Engineer: This site sets greasy side chains among charged ones, across helices, strands and loops. How does a 64-residue minibinder satisfy both? The target is an allophanate hydrolase C-terminal domain-containing protein from Actinomycetota.

Target sequence: MTRIFFNGQAMVGGPFHASVADALIGPVTTAPGYRFFSIRDVCPGLLPDPSVSTAIEGELYDITLDHLRDVILPGEPAELELGVIKLADGTACLSMLLARGELDRGVHQEITTYGGWRPYLATLGRTA

Starting binder, our first template: GFDLRGYSAKERFYVFETLARQFGADTIEGFFQLVADNQFDPEFNAKLDERLEEVKKEIEEARQ

Predicted complex (target, then binder):
Amino acid sequence: MTRIFFNGQAMVGGPFHASVADALIGPVTTAPGYRFFSIRDVCPGLLPDPSVSTAIEGELYDITLDHLRDVILPGEPAELELGVIKLADGTACLSMLLARGELDRGVHQEITTYGGWRPYLATLGRTA
Amino acid sequence: GFDLRGYSAKERFYVFETLARQFGADTIEGFFQLVADNQFDPEFNAKLDERLEEVKKEIEEARQ
Repeated sequence: MTRIFFNGQAMVGGPFHASVADALIGPVTTAPGYRFFSIRDVCPGLLPDPSVSTAIEGELYDITLDHLRDVILPGEPAELELGVIKLADGTACLSMLLARGELDRGVHQEITTYGGWRPYLATLGRTA
Repeated sequence: GFDLRGYSAKERFYVFETLARQFGADTIEGFFQLVADNQFDPEFNAKLDERLEEVKKEIEEARQ
């Protein structure tokens, strides 16, 4: 078993939630030090940045390593890569992160100030 | 994060297992905690990146 933080399409109400629904632990927040980006308004990307104090809302899941290997990683968007983050309680978990070099492309809208994907989607009139 | 684009899920787990051993972690989960605890340490991250690229090379050579 391993813990993973989802902050976009796999969250409750999202289009990929069914694949992880029975693994849900609950809502959580990252430690301070994370920025957040919208990728074509399809999915978000999380970026560790020690220069900021912002934290991002999401959901914590407890999944098998086989499920991570066989379900989660094959569905990884091209703009994201698997990494690790620290949660507000100091513990580590897996998370998809904005892949290196994607920030330099300058094409992703920063949405850090919204604090999470659902608040951002609400500004677009969307629920998921 | 781990730049493993173009690697199969099986290859990605070989990377995680190999890096865990190289960094002295008993489990993949312990390795992830070590990475998170050092996520803003430039020396640690440079070493992690170097080892990651070495394992990627090993995988590519084994594909021959």

Analyst: Every structure and binding outcome here is computed, with nothing measured. Mutations are in the binder, and the residues they contact are the target's. Each step builds on the template, the best design so far.

Engineer: Take phenylalanine 2 to leucine, alanine 9 to methionine, glutamate 29 to glycine and valine 35 to isoleucine. Phe2 hydrogen-bonds to Leu82 and rests on Gly83, Ala9 meets Arg69, Glu29 grazes the target, and Val35 meets Val84. How does engagement change?

Analyst: Predicted engagement is about the same, so the template stays. Leu2 leaves Gly83 but keeps the Leu82 bond, which needs only backbone atoms. Met9 adds Leu68 and Leu73, Gly29 is clear of the target, and Ile35 keeps Val84. Gains and losses may cancel.

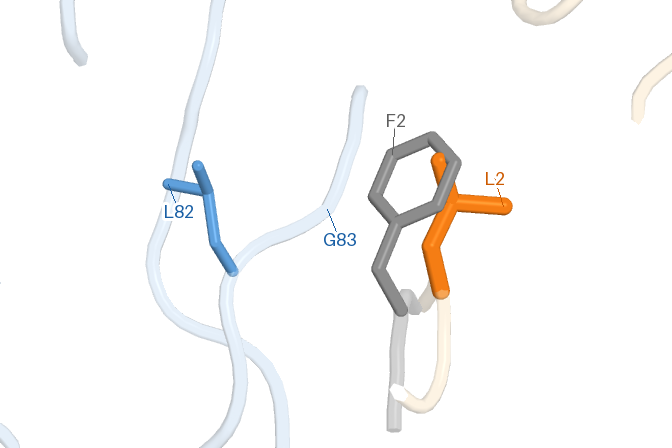
Phenylalanine 2 to leucine near Leu82 and Gly83, with old side chains gray, new ones orange and target residues blue. These views use one predicted model apiece and draw its polar contacts as dashes; the text goes by what most predictions agree on, which may be fewer bonds.

Engineer: Gln33 hydrogen-bonds to Ala92's backbone, and Ala36 sits against Val84 and Ala92. With glutamine 33 to serine and alanine 36 to tyrosine, does binding go down?

Analyst: Yes, predicted binding drops. Tyr36 adds Ile85 and Lys86, but Ser33 loses contact, and binder Val35 leaves Val84. Serine is probably too short, and tyrosine may crowd the strand.

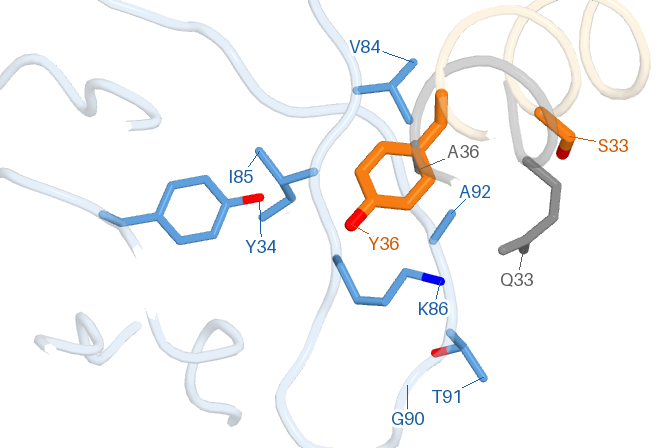
Alanine 36 to tyrosine and glutamine 33 to serine, near Val84, Lys86 and Ala92.

Engineer: Glu29 skims Met1, Thr2 and Leu65, while Gln39 hydrogen-bonds to Tyr34. Are glutamate 29 to threonine and glutamine 39 to tryptophan beneficial, detrimental or neutral?

Analyst: Detrimental, by prediction. Thr29 remains marginal, and Trp39 trades the Tyr34 bond for packing on Lys86. Binder Phe32 loses Val84 and Gln33 loses its bond, so the bulky ring may displace the second helix.

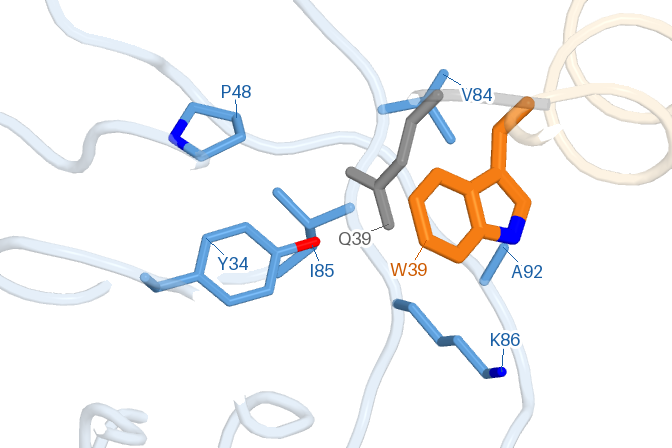
Glutamine 39 to tryptophan, near Tyr34 and Lys86.

Engineer: Arg12 touches Leu73 and pairs with Glu76, and Gln33 bonds to Ala92. Would arginine 12 to tyrosine with glutamine 33 to histidine bind any differently?

Analyst: Yes, more weakly in the model. Tyr12 still touches Leu73 and His33 touches Ala92, but the salt bridge and hydrogen bond vanish. Either loss could matter.

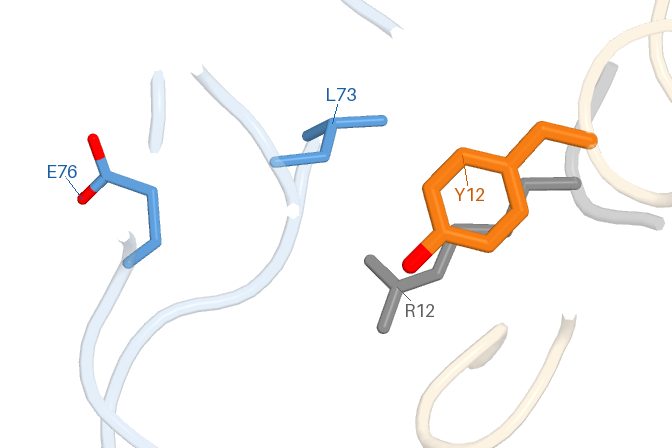
Arginine 12 to tyrosine, near Leu73 and Glu76.

Engineer: Phe13 lies against Leu65, Leu68 and Arg69, and Ala36 against Val84 and Ala92. What do phenylalanine 13 to asparagine and alanine 36 to arginine do to engagement?

Analyst: They greatly weaken predicted engagement. The binder cannot be placed reliably, so there are no contacts to read. A long cation beside the target's Lys86 is a plausible problem, but the mutations cannot be separated.

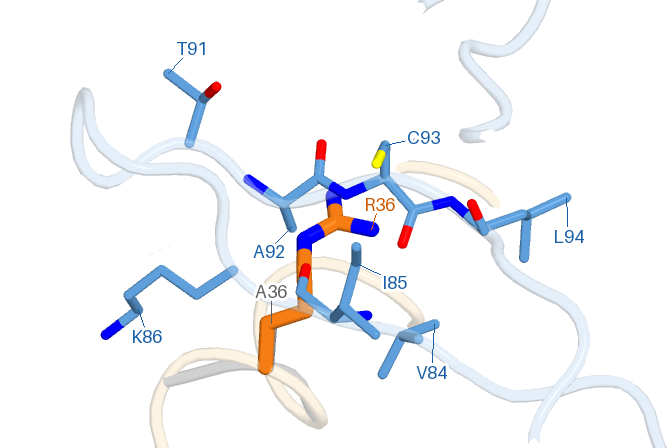
Alanine 36 to arginine, overlaid on the earlier pose, near Val84, Lys86 and Ala92.

Engineer: Asp3 sits near the like-charged Glu81, Phe13 meets Leu65, Leu68 and Arg69, Val35 meets Val84, and Phe40 covers Pro48, Asp49 and Pro50. With aspartate 3 to arginine, phenylalanine 13 to glutamate, valine 35 to methionine and phenylalanine 40 to leucine, does binding fall?

Analyst: Yes, predicted binding falls sharply. Arg3 only brushes Glu81, Glu13 keeps just Leu65, Met35 retains Val84, and Leu40 loses the target's Asp49. Binder Arg12 also loses its salt bridge. The damage may be cumulative.

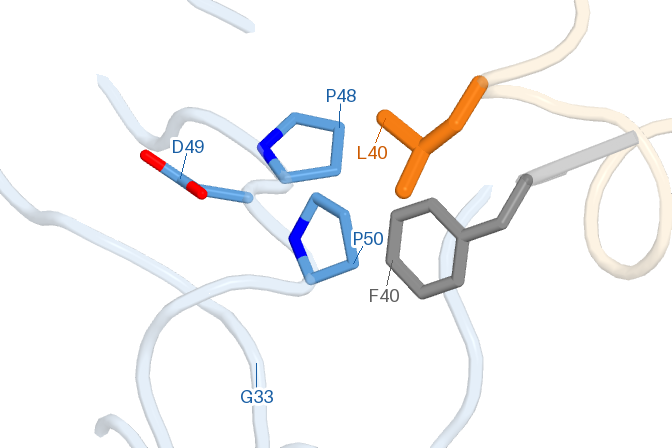
Phenylalanine 40 to leucine, near the target's Pro48, Asp49 and Pro50.

Engineer: Arg12 touches Leu73 and pairs with Glu76, while Asp37 pairs with Lys86. What label fits arginine 12 to isoleucine with aspartate 37 to glutamine?

Analyst: Beneficial, in the prediction, making this the template. Both salt bridges go, and Gln37 has no lasting contact. Ile12 settles against Arg69, binder Ala9 reaches Asp66, and binder Asp3 leaves Glu81. Isoleucine may suit arginine's hydrocarbon stem, helping reseat the first helix.

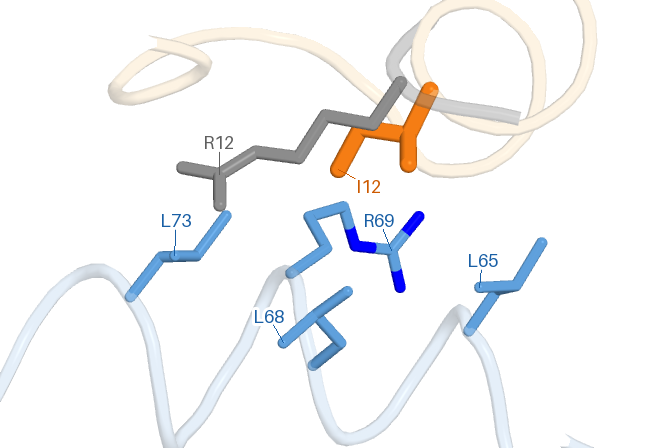
Arginine 12 to isoleucine near Arg69 and Leu73, with the old binder overlaid on the new pose.

Engineer: Arg5 touches Glu76 and bonds to the Pro77 and Leu80 backbones. Phe13 meets Leu65, Phe16 grazes Leu82 and Leu94, and Ala36 meets Lys86. Would arginine 5 to serine, phenylalanine 13 to leucine, phenylalanine 16 to tyrosine and alanine 36 to threonine alter binding?

Analyst: Yes, it is predicted to weaken, and the pose changes. Leu13 and Tyr16 find more hydrophobic partners, including Leu82, but Ser5 moves to Arg100 and Thr36 disengages. The added packing apparently cannot compensate.

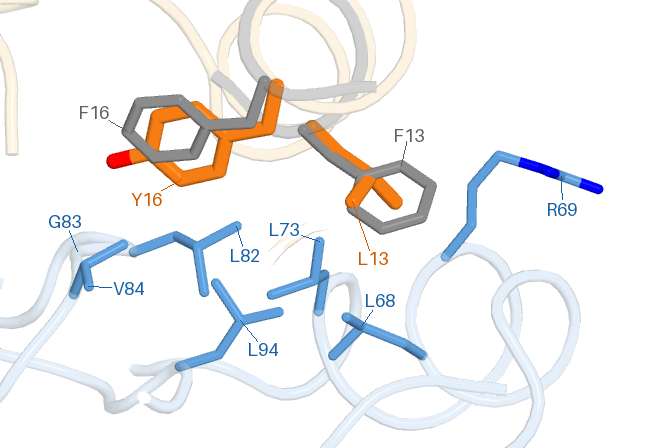
Phenylalanine 13 to leucine and phenylalanine 16 to tyrosine near Leu73, Leu82 and Val84, with the old binder overlaid on the new pose.

Engineer: Phe32 covers Val84 and Leu94, and binder Asp49 pairs with Arg100. How do phenylalanine 32 to methionine and aspartate 49 to glutamate affect engagement?

Analyst: They weaken modelled engagement. Both keep their partners, so the contacts leave this unexplained. Perhaps a rigid ring fits that hydrophobic patch better than flexible methionine.

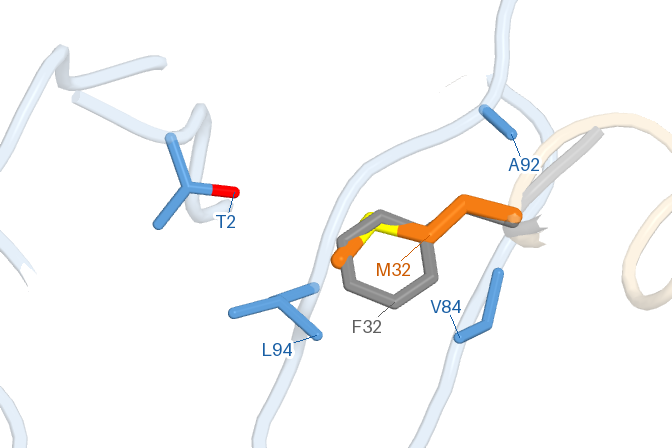
Phenylalanine 32 to methionine, near Val84 and Leu94.

Engineer: Neither Thr27 nor Gln37 makes lasting contact. If I introduce threonine 27 to serine and glutamine 37 to aspartate, does binding go down?

Analyst: No, predicted binding rises, and both join the template. Asp37 restores the Lys86 salt bridge, the likely reason, since Ser27 stays off the target. Binder Tyr7 also gains a backbone bond to Arg69. The earlier gain probably came despite losing this aspartate.

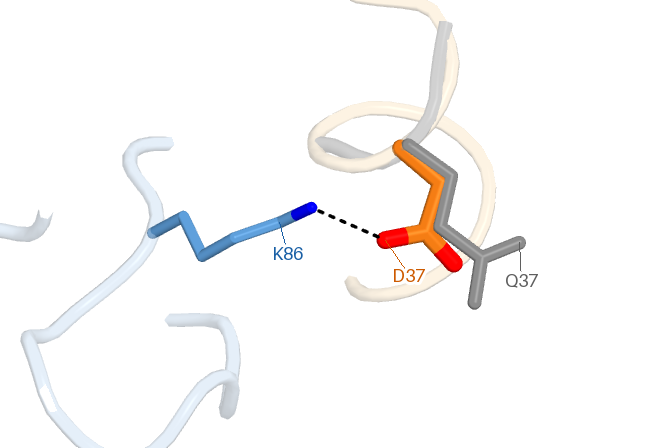
Glutamine 37 to aspartate, near Lys86.

Engineer: Gly6 has no partner, Ala9 meets Leu65 and Asp66, Phe13 meets Leu65, and binder Asp49 pairs with Arg100. How would you label glycine 6 to tyrosine, alanine 9 to valine, phenylalanine 13 to glutamate and aspartate 49 to alanine?

Analyst: Beneficial, as computed, and all four enter the template. Val9 adds Arg69, perhaps filling space against the target's helix. Glu13 keeps Leu65, while Tyr6 and Ala49 make no stable contact. No mutation earns sole credit, but here the ring at 13 and the Arg100 bridge look dispensable.

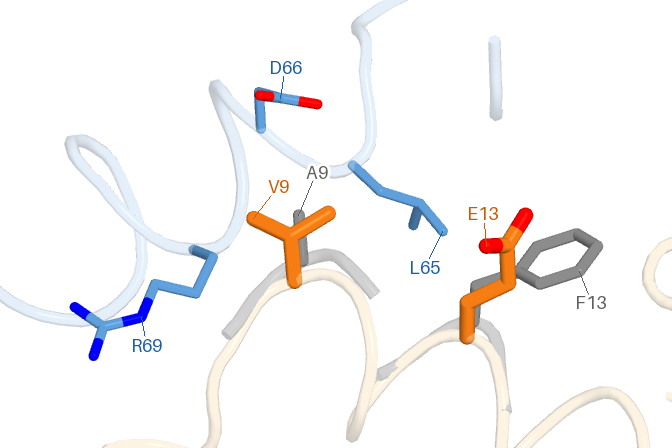
Alanine 9 to valine and phenylalanine 13 to glutamate, near Leu65, Asp66 and Arg69.

Engineer: Leu4 grazes Leu73. Gln33 bonds to the Gly90 and Ala92 backbones and lies against Thr91. Would leucine 4 to tyrosine with glutamine 33 to serine bind differently?

Analyst: Yes, far more weakly by prediction. Tyr4 gains Leu73 packing and a backbone bond to Arg69, but Ser33 scarcely reaches Ala92, and binder Phe2 loses Leu82. Two anchors seem to slip together.

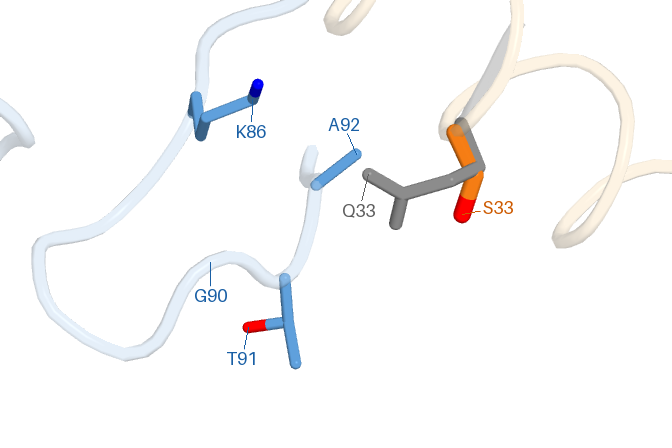
Glutamine 33 to serine, near Gly90, Thr91 and Ala92.

Engineer: Tyr7's backbone bonds to Arg69, and Glu29 brushes Met1. How does engagement respond to tyrosine 7 to lysine and glutamate 29 to glutamine?

Analyst: Predicted engagement is essentially unchanged, so the template stays. Lys7 keeps the backbone bond, which needs no particular side chain. Gln29 adds a bond to Ala92's backbone without evident benefit.

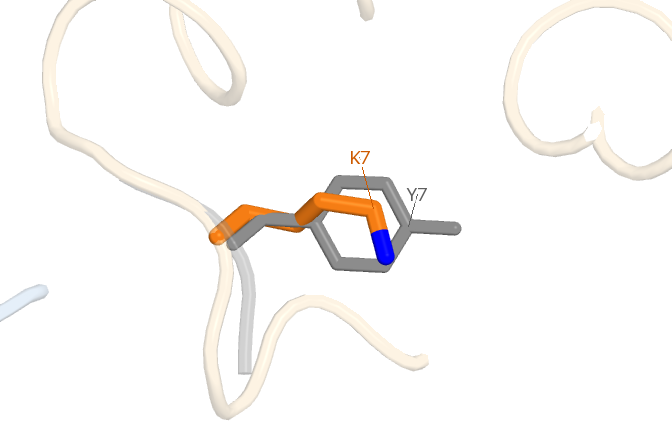
Tyrosine 7 to lysine, with no target residue close enough to draw.

Engineer: Arg5 skims Leu73, Glu76 and the nearby loop, and Tyr7 bonds to Arg69. With arginine 5 to lysine and tyrosine 7 to leucine, does binding drop?

Analyst: No, it holds about steady in the model, and neither is kept. Lys5 remains peripheral and Leu7 preserves the backbone bond, suggesting that these side chains contribute little now.

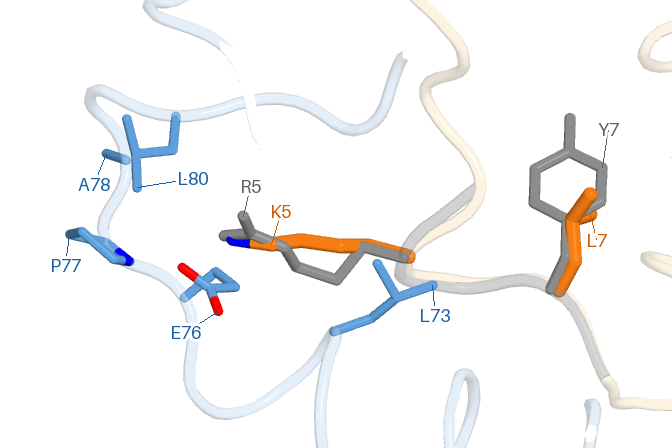
Arginine 5 to lysine and tyrosine 7 to leucine, near Leu73, Glu76 and Pro77.

Engineer: Ile12 rests on Arg69, and Gln33 bonds to Gly90 and Ala92. Which label suits isoleucine 12 to glutamate with glutamine 33 to isoleucine?

Analyst: Strongly detrimental, by prediction. Glu12 only brushes Arg69, forming no salt bridge, and Ile33 hardly meets Ala92. Each site probably receives the opposite of what it prefers: charge where packing helps, and hydrocarbon where hydrogen bonds help.

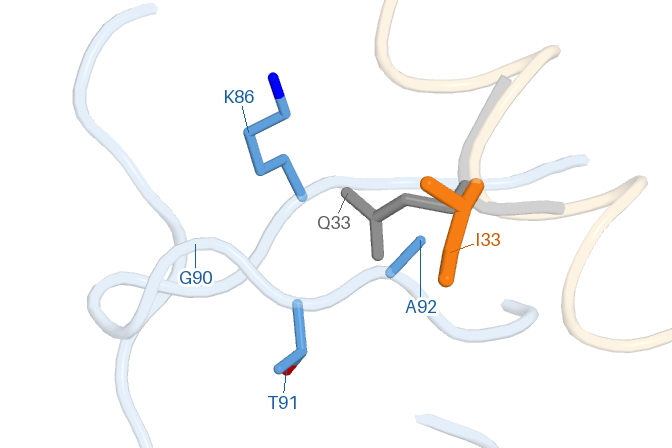
Glutamine 33 to isoleucine, near Gly90, Thr91 and Ala92.

Engineer: Phe32 covers Val84 and Leu94, while Ala36 meets Lys86 and Ala92. Would phenylalanine 32 to leucine with alanine 36 to aspartate change binding?

Analyst: Yes, it is expected to weaken. Leu32 keeps both partners, and Asp36 adds a salt bridge and hydrogen bond with Lys86, but binder Gln39 loses Tyr34. Stripping water from a carboxylate may cost more than it returns, or leucine may cover the patch less fully.

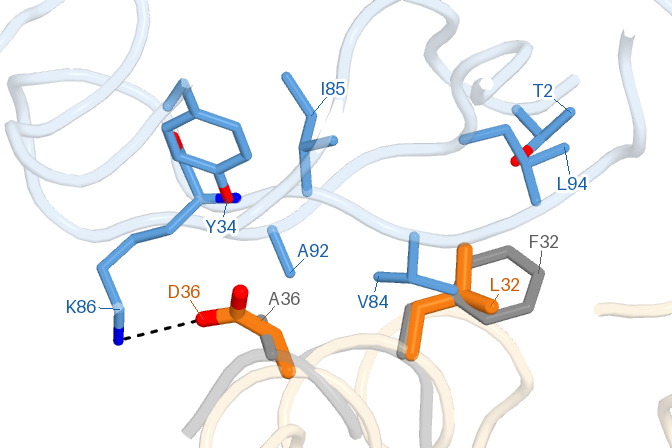
Alanine 36 to aspartate and phenylalanine 32 to leucine, near Val84, Lys86 and Leu94.

Engineer: Ala36 meets Lys86 and Ala92, and Phe40 spans the target's Pro48, Asp49 and Pro50. How do alanine 36 to methionine and phenylalanine 40 to leucine change engagement?

Analyst: They weaken it in the prediction. Met36 adds Val84 and Ile85, but its binder neighbors Val35, Asp37 and Gln39 lose their partners, which suggests crowding. Leu40 retains only Pro50, probably lacking the ring's breadth.

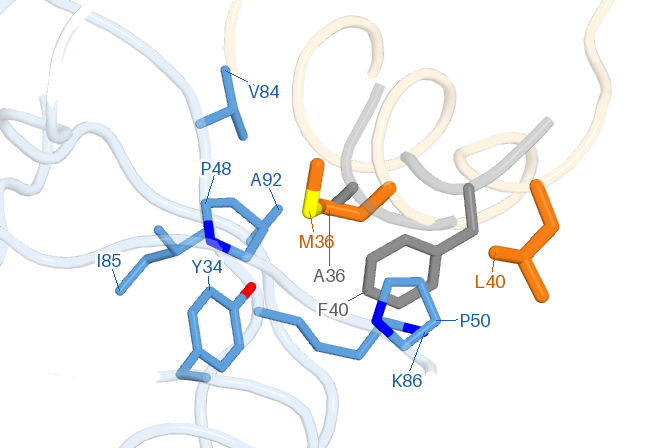
Alanine 36 to methionine and phenylalanine 40 to leucine, near Pro48, Pro50, Val84 and Lys86.

Engineer: Phe2 both bonds to and lies against Leu82, and Asp37 pairs with Lys86. With phenylalanine 2 to isoleucine and aspartate 37 to serine, does binding go down?

Analyst: Yes, predicted binding drops steeply. Ile2 keeps the backbone bond but loses the packing, and neutral Ser37 cannot form the salt bridge. Both losses may contribute.

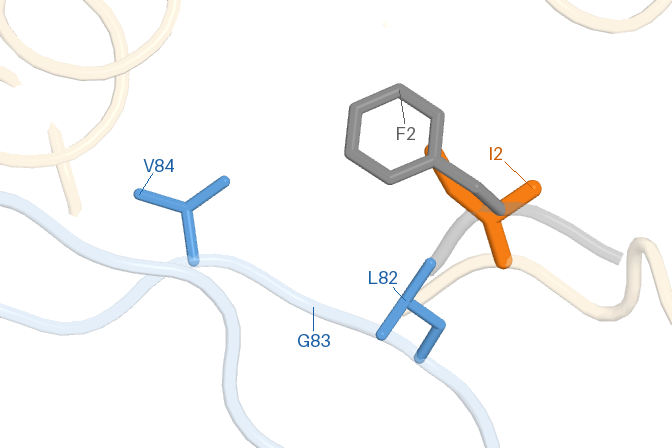
Phenylalanine 2 to isoleucine, near Leu82, Gly83 and Val84.

Engineer: Which design comes out best, and what does this target want?

Analyst: The best carries Tyr6, Val9, Ile12, Glu13, Ser27 and Ala49, with Asp37 restored. It is predicted to bind far better than the start, with a confidently modelled interface.

Final binder: GFDLRYYSVKEIEYVFETLARQFGADSIEGFFQLVADNQFDPEFNAKLAERLEEVKKEIEEARQ

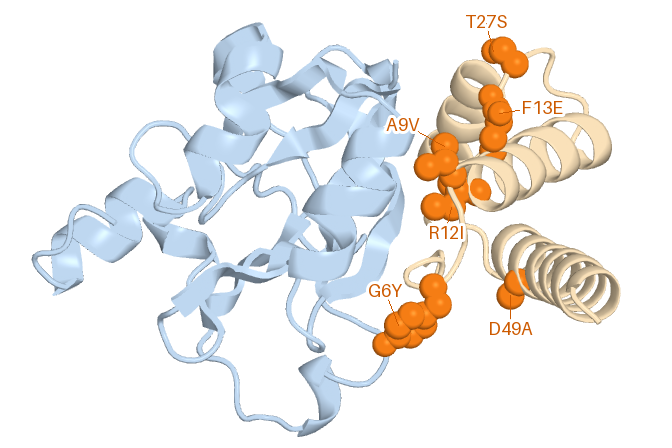
The final complex, with the target pale blue, the binder pale orange and side chains differing from the start as orange spheres.

Analyst: Mutations always come in groups, so each preference is an inference. On the binder's second helix, the predictions favor aromatic Phe32 over Val84 and Leu94, Gln33's amide reaching the Gly90 and Ala92 backbones, a tiny Ala36, and acidic Asp37 facing Lys86. Just beyond, they favor Gln39 bonding to Tyr34 and Phe40's ring across Pro48 and Pro50.

Near the binder's beginning, they favor Phe2 on Leu82 and branched hydrophobic Val9 and Ile12 against the helix bearing Arg69. Binder positions 5, 7 and 29 look fairly tolerant. The predictions argue against replacing Gln33, enlarging Ala36, or giving up the rings at 32 and 40, even when the new design gains contacts elsewhere.